Engineer: The serine in the Asp-Ser-Leu motif of this Actinomycetes acyl carrier protein is where such proteins carry their phosphopantetheine arm. The target sequence is: MAVEVSADQVRDAVKAYLGRFLDDMDGMEDVDLISGGLLDSLVAVQLIDFIQNRFGVTVDDEDLEIANFDSVNRVVAFVERKRGRA

The starting design, an 81-residue minibinder, is: PSEEMVELFMVLVRRYLRARYGSTDPERARRDVAEFKRLRRELIESGELTAEEIARIVSRVRDALPTEEQRRRLDEMVNSN

Structure prediction before any mutation:
Amino acid sequence: MAVEVSADQVRDAVKAYLGRFLDDMDGMEDVDLISGGLLDSLVAVQLIDFIQNRFGVTVDDEDLEIANFDSVNRVVAFVERKRGRA
Amino acid sequence: PSEEMVELFMVLVRRYLRARYGSTDPERARRDVAEFKRLRRELIESGELTAEEIARIVSRVRDALPTEEQRRRLDEMVNSN
Repeated sequence: MAVEVSADQVRDAVKAYLGRFLDDMDGMEDVDLISGGLLDSLVAVQLIDFIQNRFGVTVDDEDLEIANFDSVNRVVAFVERKRGRA
Repeated sequence: PSEEMVELFMVLVRRYLRARYGSTDPERARRDVAEFKRLRRELIESGELTAEEIARIVSRVRDALPTEEQRRRLDEMVNSN
């Protein structure tokens, strides 16, 4: 069983990455990023690219749903699901 | 954003990933092109976006690709007949 990166570490990394595009991510872990109008498709593609490379997960066609990526915590849950595969 | 806008976004994400990583399936590419055209038409007909706004969205996603070759692949996938 490999639990090398915690959910908190995933969350911090995603927040740090998004901080390149947004000024302040503190307290915004549940804010709707795409449907809330904070990010567009450009930043979303870069986010998906980042999580694949950073955490070694693969985003398949079935995974391309806004529910998986529309907030920091949704991204964390997605990463946990893909690497945990229970 | 409307359901159609979110669907357009997800089609563009999928096309971006294929252009970026070189993974190509002609049948899947044709389905994505058809879906993009349907969504474009619906968004224009509903008045939610103009053709120019949609082109701008596509251009921004295109410009996020690191190499010009990948950007051309996105153009070919969007513009394929």

Analyst: Every structure and binding outcome here comes from computation rather than experiment. The start has no reliable pose on the target. Each step changes the binder and is compared with the baseline, the best design so far.

Engineer: Is R20D, in the first helix, a stronger or weaker binder than the baseline?

Analyst: Weaker, by prediction. The charge is reversed, but neither version docks convincingly, so contacts can't say why.

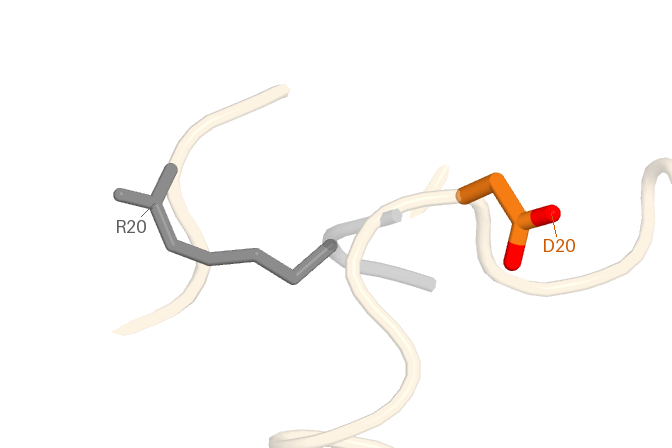
R20D, with the old binder laid onto the new pose and no target residue near enough to draw; close-ups show old side chains gray, new ones orange and target residues blue. Here and below, any dashes link polar atoms that lie close in one sampled model; the description keeps to bonds found in a majority of the models.

Engineer: Relative to the baseline, is F9K with R20P and R60E tighter or looser?

Analyst: Predicted looser, still without a settled pose. Proline may disturb the first helix, but these changes can't be separated.

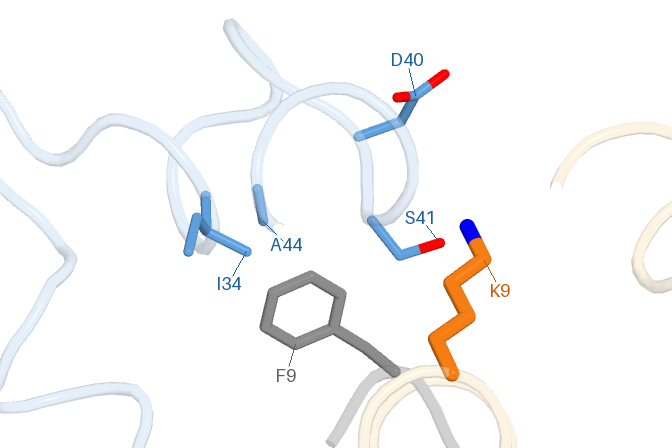
F9K with target I34, D40, S41 and A44.

Engineer: Should F9T with R14M and Y21R count as a gain of binding?

Analyst: No, a predicted loss. The first helix gives up aromatic rings and moves a charge, with no dependable interface to interpret.

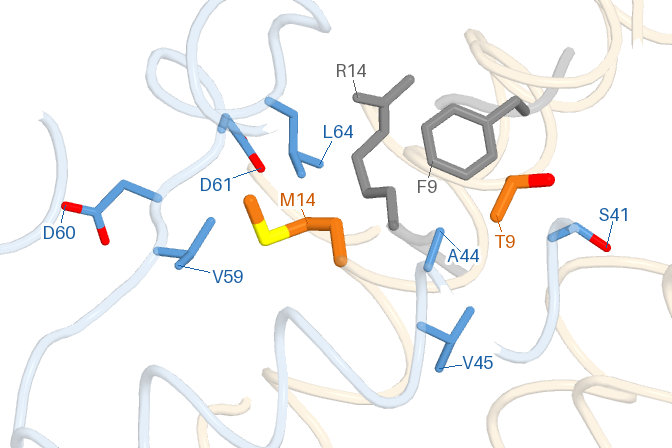
F9T and R14M with target S41, V45, D61 and L64.

Engineer: Assume V61A goes into the third helix. Is binding predicted to drop?

Analyst: Yes. Alanine offers less hydrophobic surface, though the pose remains too uncertain to blame that.

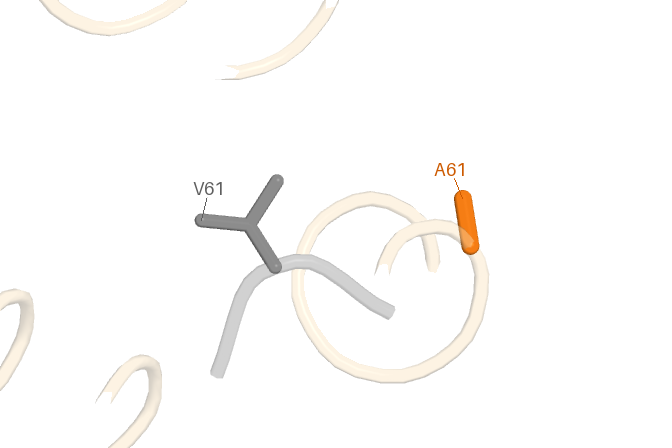
V61A, with the old binder laid onto the new pose and no target residue near enough to draw.

Engineer: Tighter or looser after R14N?

Analyst: Looser in the model. A long, positive side chain becomes short and neutral, and the binder stays unplaced.

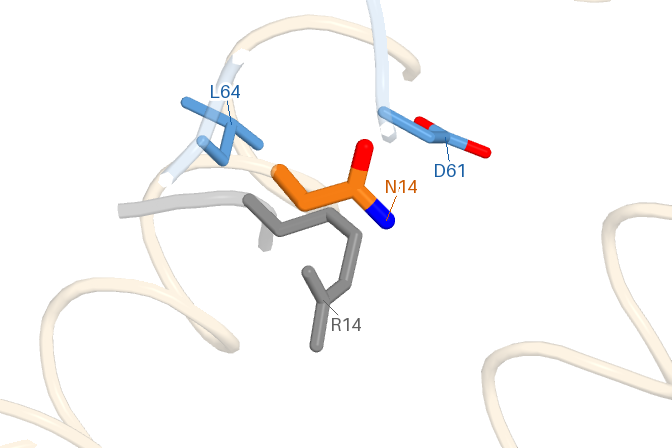
R14N with target D61 and L64.

Engineer: Does Y21L make a stronger or weaker binder?

Analyst: Weaker, as computed. The ring and hydroxyl go, but there are no trustworthy contacts to compare.

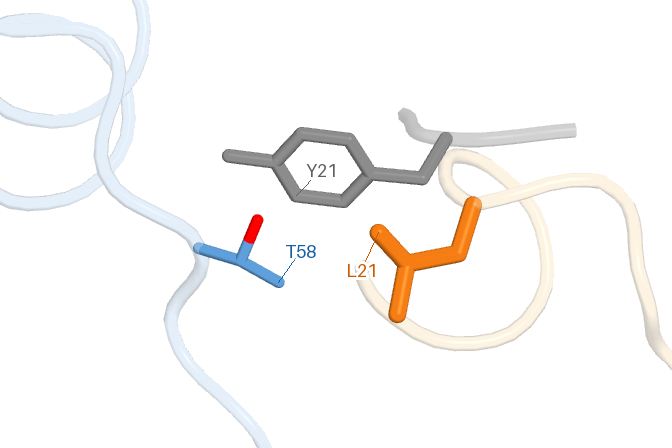
Y21L with target T58, the old binder laid onto the new pose.

Engineer: Is F9H tighter or looser than the baseline?

Analyst: Predicted tighter, and it becomes the baseline. A credible pose appears, with binder H9 lying against target D40 and hydrogen-bonding to both the backbone and side chain of S41, the motif serine. Histidine's ring nitrogens can make bonds that phenylalanine cannot, which probably helps locate the helix.

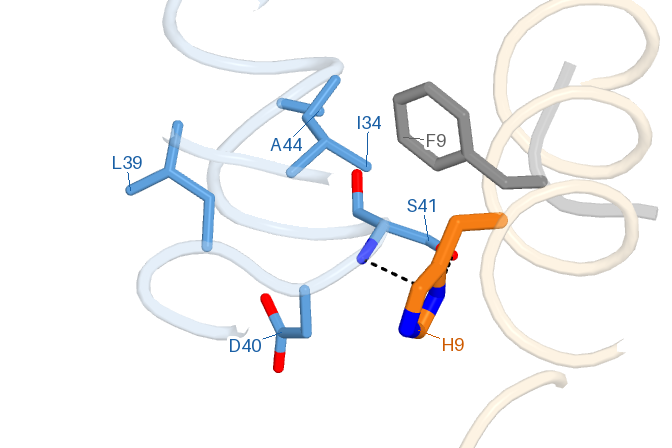
F9H with target I34, L39, D40, S41 and A44.

Engineer: Is Y16G with R18H and Y21F a gain of binding?

Analyst: No, a large predicted loss, and the pose dissolves. In the baseline, binder Y16 rests on target V45 and hydrogen-bonds to D49, binder R18 pairs with target D61, and binder Y21 hydrogen-bonds to target D49 and Q52. Losing the hydroxyls and charge likely hurts, as may glycine in a helix, but no single change can be blamed.

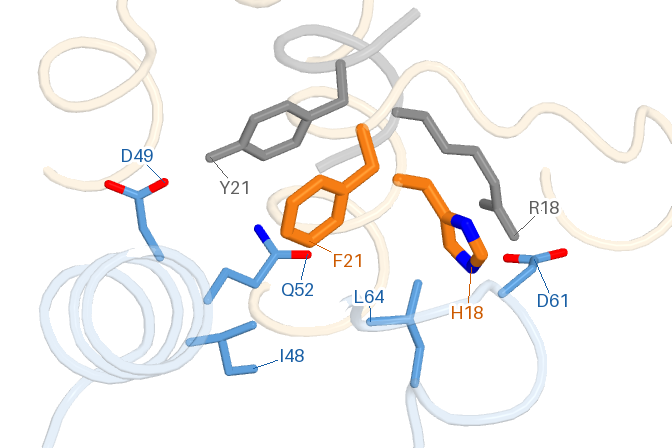
Y21F and R18H with target I48, D49, Q52, D61 and L64.

Engineer: Suppose L17Q is introduced in the first helix. Is binding expected to drop?

Analyst: No, it's predicted to rise sharply, so Q17 is carried forward. Leucine touches target I48 and L64, while glutamine keeps only L64 and shows no new hydrogen bond. The contacts don't explain the gain.

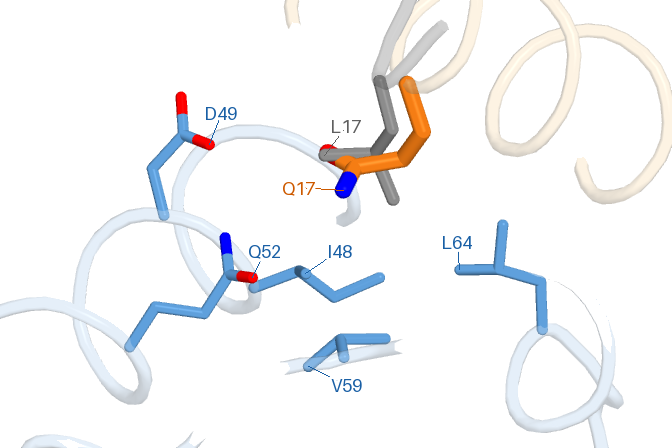
L17Q with target I48, D49, Q52, V59 and L64.

Engineer: Tighter or looser after V61Y?

Analyst: Much looser, the prediction says. Valine sits against target S41; tyrosine hydrogen-bonds to it and reaches L42. However, binder H9 loses its contact with target D40 and its bond to the S41 backbone, and binder L12 loses its packing on that serine. The large ring seems to crowd out more useful contacts.

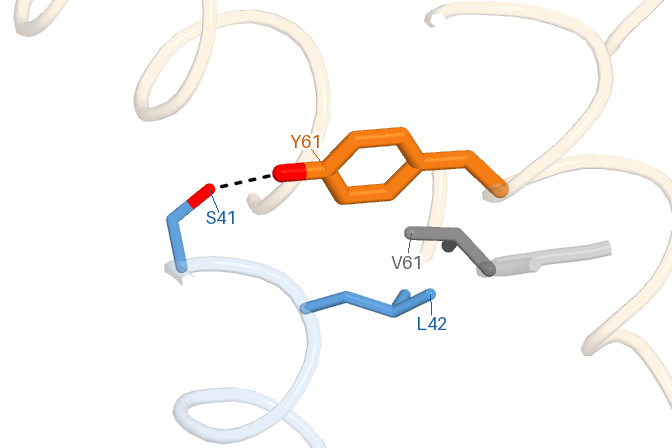
V61Y with target S41 and L42.

Engineer: Is the R20F variant stronger or weaker?

Analyst: Far weaker by prediction, with no reliable pose left. Binder R20 forms a salt bridge with target D49, which phenylalanine cannot replace. That suggests a need for positive charge here, consistent with the earlier R20D result.

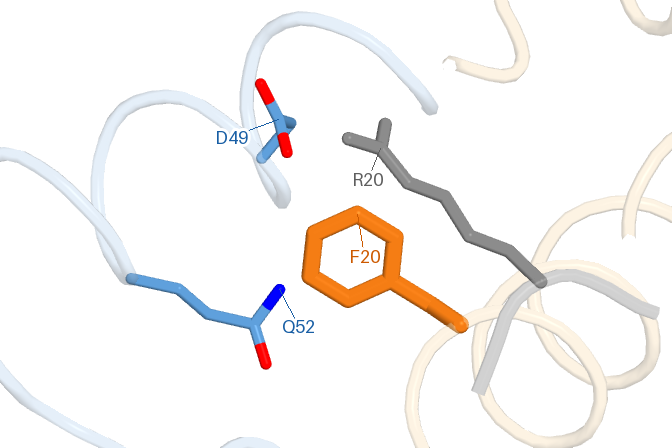
R20F with target D49 and Q52.

Engineer: Against the baseline, is Q17W with D25H and V61I tighter or looser?

Analyst: Tighter in the model, and all are kept. Where glutamine touches only target L64, tryptophan spreads across I48, D49, Q52, V59 and L64 and hydrogen-bonds to the V59 backbone, a good use for a broad ring with an NH. In the binder's loop, D25 only grazes target D61, whereas histidine settles against it, perhaps relieving repulsion. Isoleucine keeps valine's contact with target S41 and adds L42. Elsewhere, binder R14 gains a salt bridge to target E65, while binder Y16 loses its bond to target D49. The credit belongs to the set.

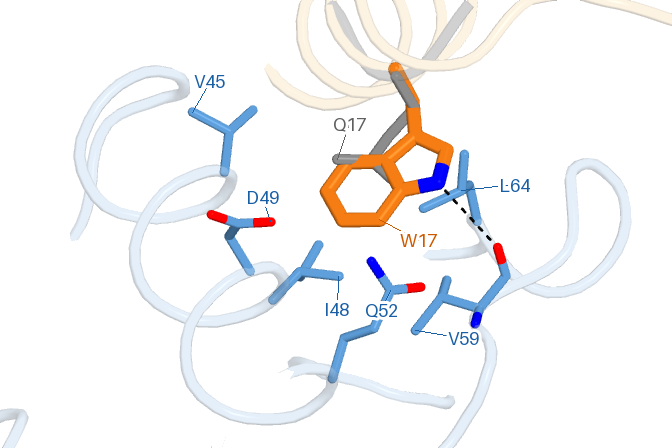
Q17W with target V45, I48, D49, Q52, V59 and L64.

Engineer: Would you call P1Q with V6T and M10S a gain of binding?

Analyst: No, predicted binding falls steeply and the placement becomes uncertain. At the binder's N-terminal end, P1 covers target S35, G36 and G37, and V6 meets S35. Binder M10 lies on target E65 and I66. Polar replacements plausibly spoil this packing, though their individual effects are unknown.

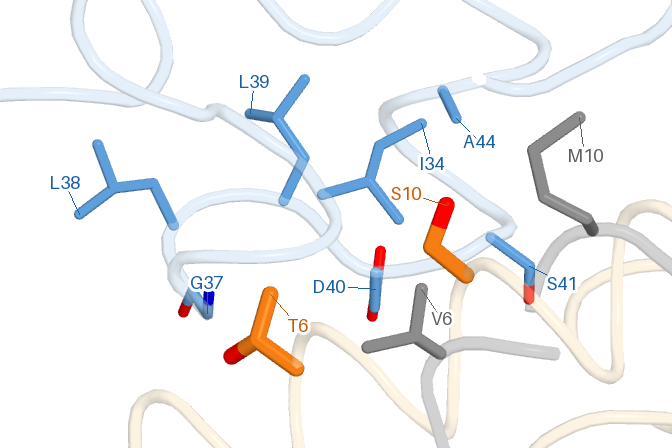
M10S and V6T, laid onto the earlier pose, with target I34, G37, L39, D40 and S41.

Engineer: With R14Y, is binding predicted to drop?

Analyst: Yes, heavily, and the pose is lost. Binder R14 leans on target L64, hydrogen-bonds to its backbone and pairs with E65. Tyrosine, like the asparagine tried earlier, lacks the charge and flexible reach that this spot appears to need.

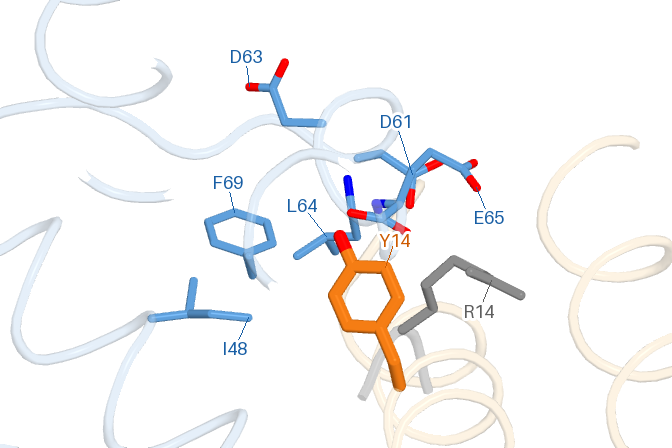
R14Y, laid onto the earlier pose, with target D61, D63, L64 and E65.

Engineer: Tighter or looser after L12V, V13T and Y21R together?

Analyst: Much looser, as modelled. Position 12 comes closer to target S41, while position 13 lets go of it and keeps V45. Arginine at 21 trades tyrosine's hydrogen bond with target D49 for a D61 salt bridge, a V59 backbone bond and contact with D60. The pose shifts, costing binder R14 its bonds to target L64 and E65, and binder W17 its bond to target V59. The new contacts apparently don't repay those losses.

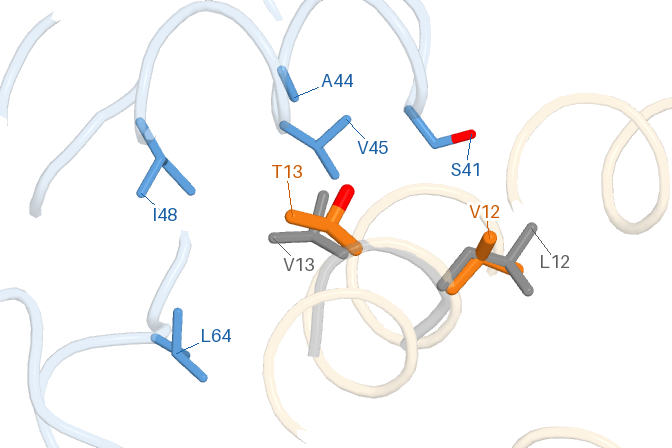
V13T and L12V with target S41, A44, V45, I48 and L64.

Engineer: Is V13W with R14I and Y21H stronger or weaker?

Analyst: Predicted far weaker, without a convincing pose. Tryptophan may be too big where binder V13 fits against target S41 and V45. Isoleucine cannot make arginine's polar bonds to target L64 and E65, and histidine may fall short of tyrosine's partner, target D49. Any of these could contribute.

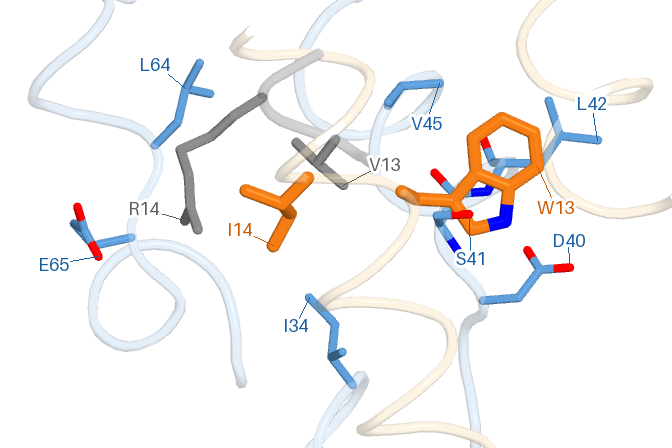
R14I and V13W, laid onto the earlier pose, with target S41, L42, V45, L64 and E65.

Engineer: Relative to the baseline, is H9Q tighter or looser?

Analyst: Neither; predicted affinity is about level, so H9 stays. Glutamine keeps the packing on target D40 and S41 and the S41 backbone bond. It gives up I34 but bonds to the serine's side chain. Hydrogen bonding seems to matter more here than the ring.

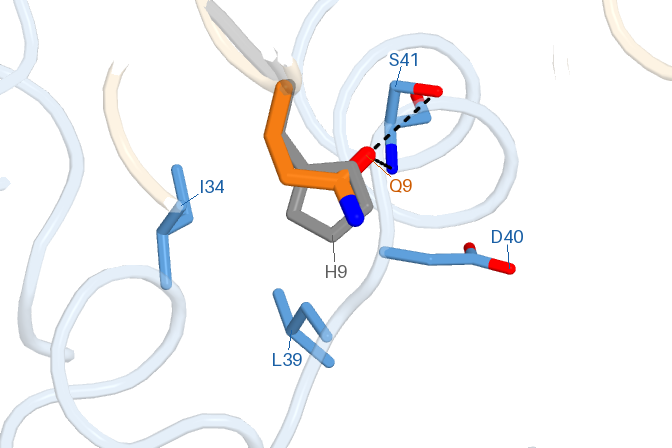
H9Q with target I34, L39, D40 and S41.

Engineer: Which design comes out best overall?

Analyst: The one carrying F9H, L17W by way of glutamine, D25H and V61I. It has a confident modelled interface and is predicted to bind far better than the start. Its sequence is: PSEEMVELHMVLVRRYWRARYGSTHPERARRDVAEFKRLRRELIESGELTAEEIARIVSRIRDALPTEEQRRRLDEMVNSN

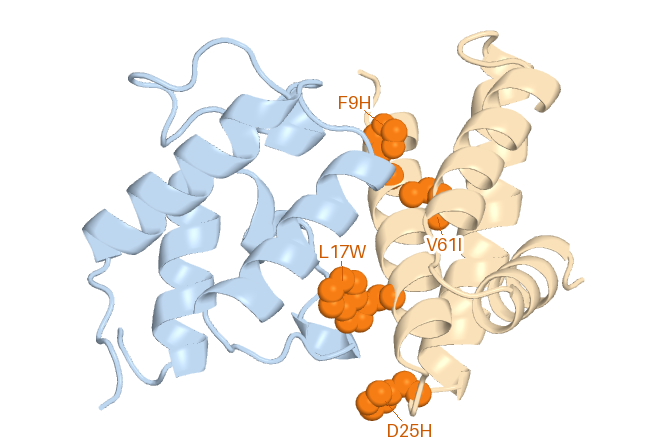
The final complex, with the target pale blue, the binder pale orange and side chains that differ from the start as orange spheres.

Engineer: So what does this target want from a binder?

Analyst: The predictions favor a helix anchored at target S41 by a hydrogen-bonding side chain, histidine or glutamine at binder position 9. Close to that serine, they favor compact hydrophobic residues such as binder V13 and I61. Tryptophan at binder 17 covers the target's I48, V59 and L64 patch, though its benefit is seen only in combination.

The target's acidic residues call for positive partners. Binder R14 with target E65 and binder R20 with target D49 have the most direct support. In the final model, binder R18 and R28 also pair with target D61, and binder R60 with target D40. Binder P1, V6, M10, Y16 and Y21 add packing or hydrogen bonds, and grouped changes that remove them fare poorly.

The predictions argue against aromatic replacements at binder 14 and 20, a bulky ring at 61, and new contacts that displace the existing bonds to the target's backbone.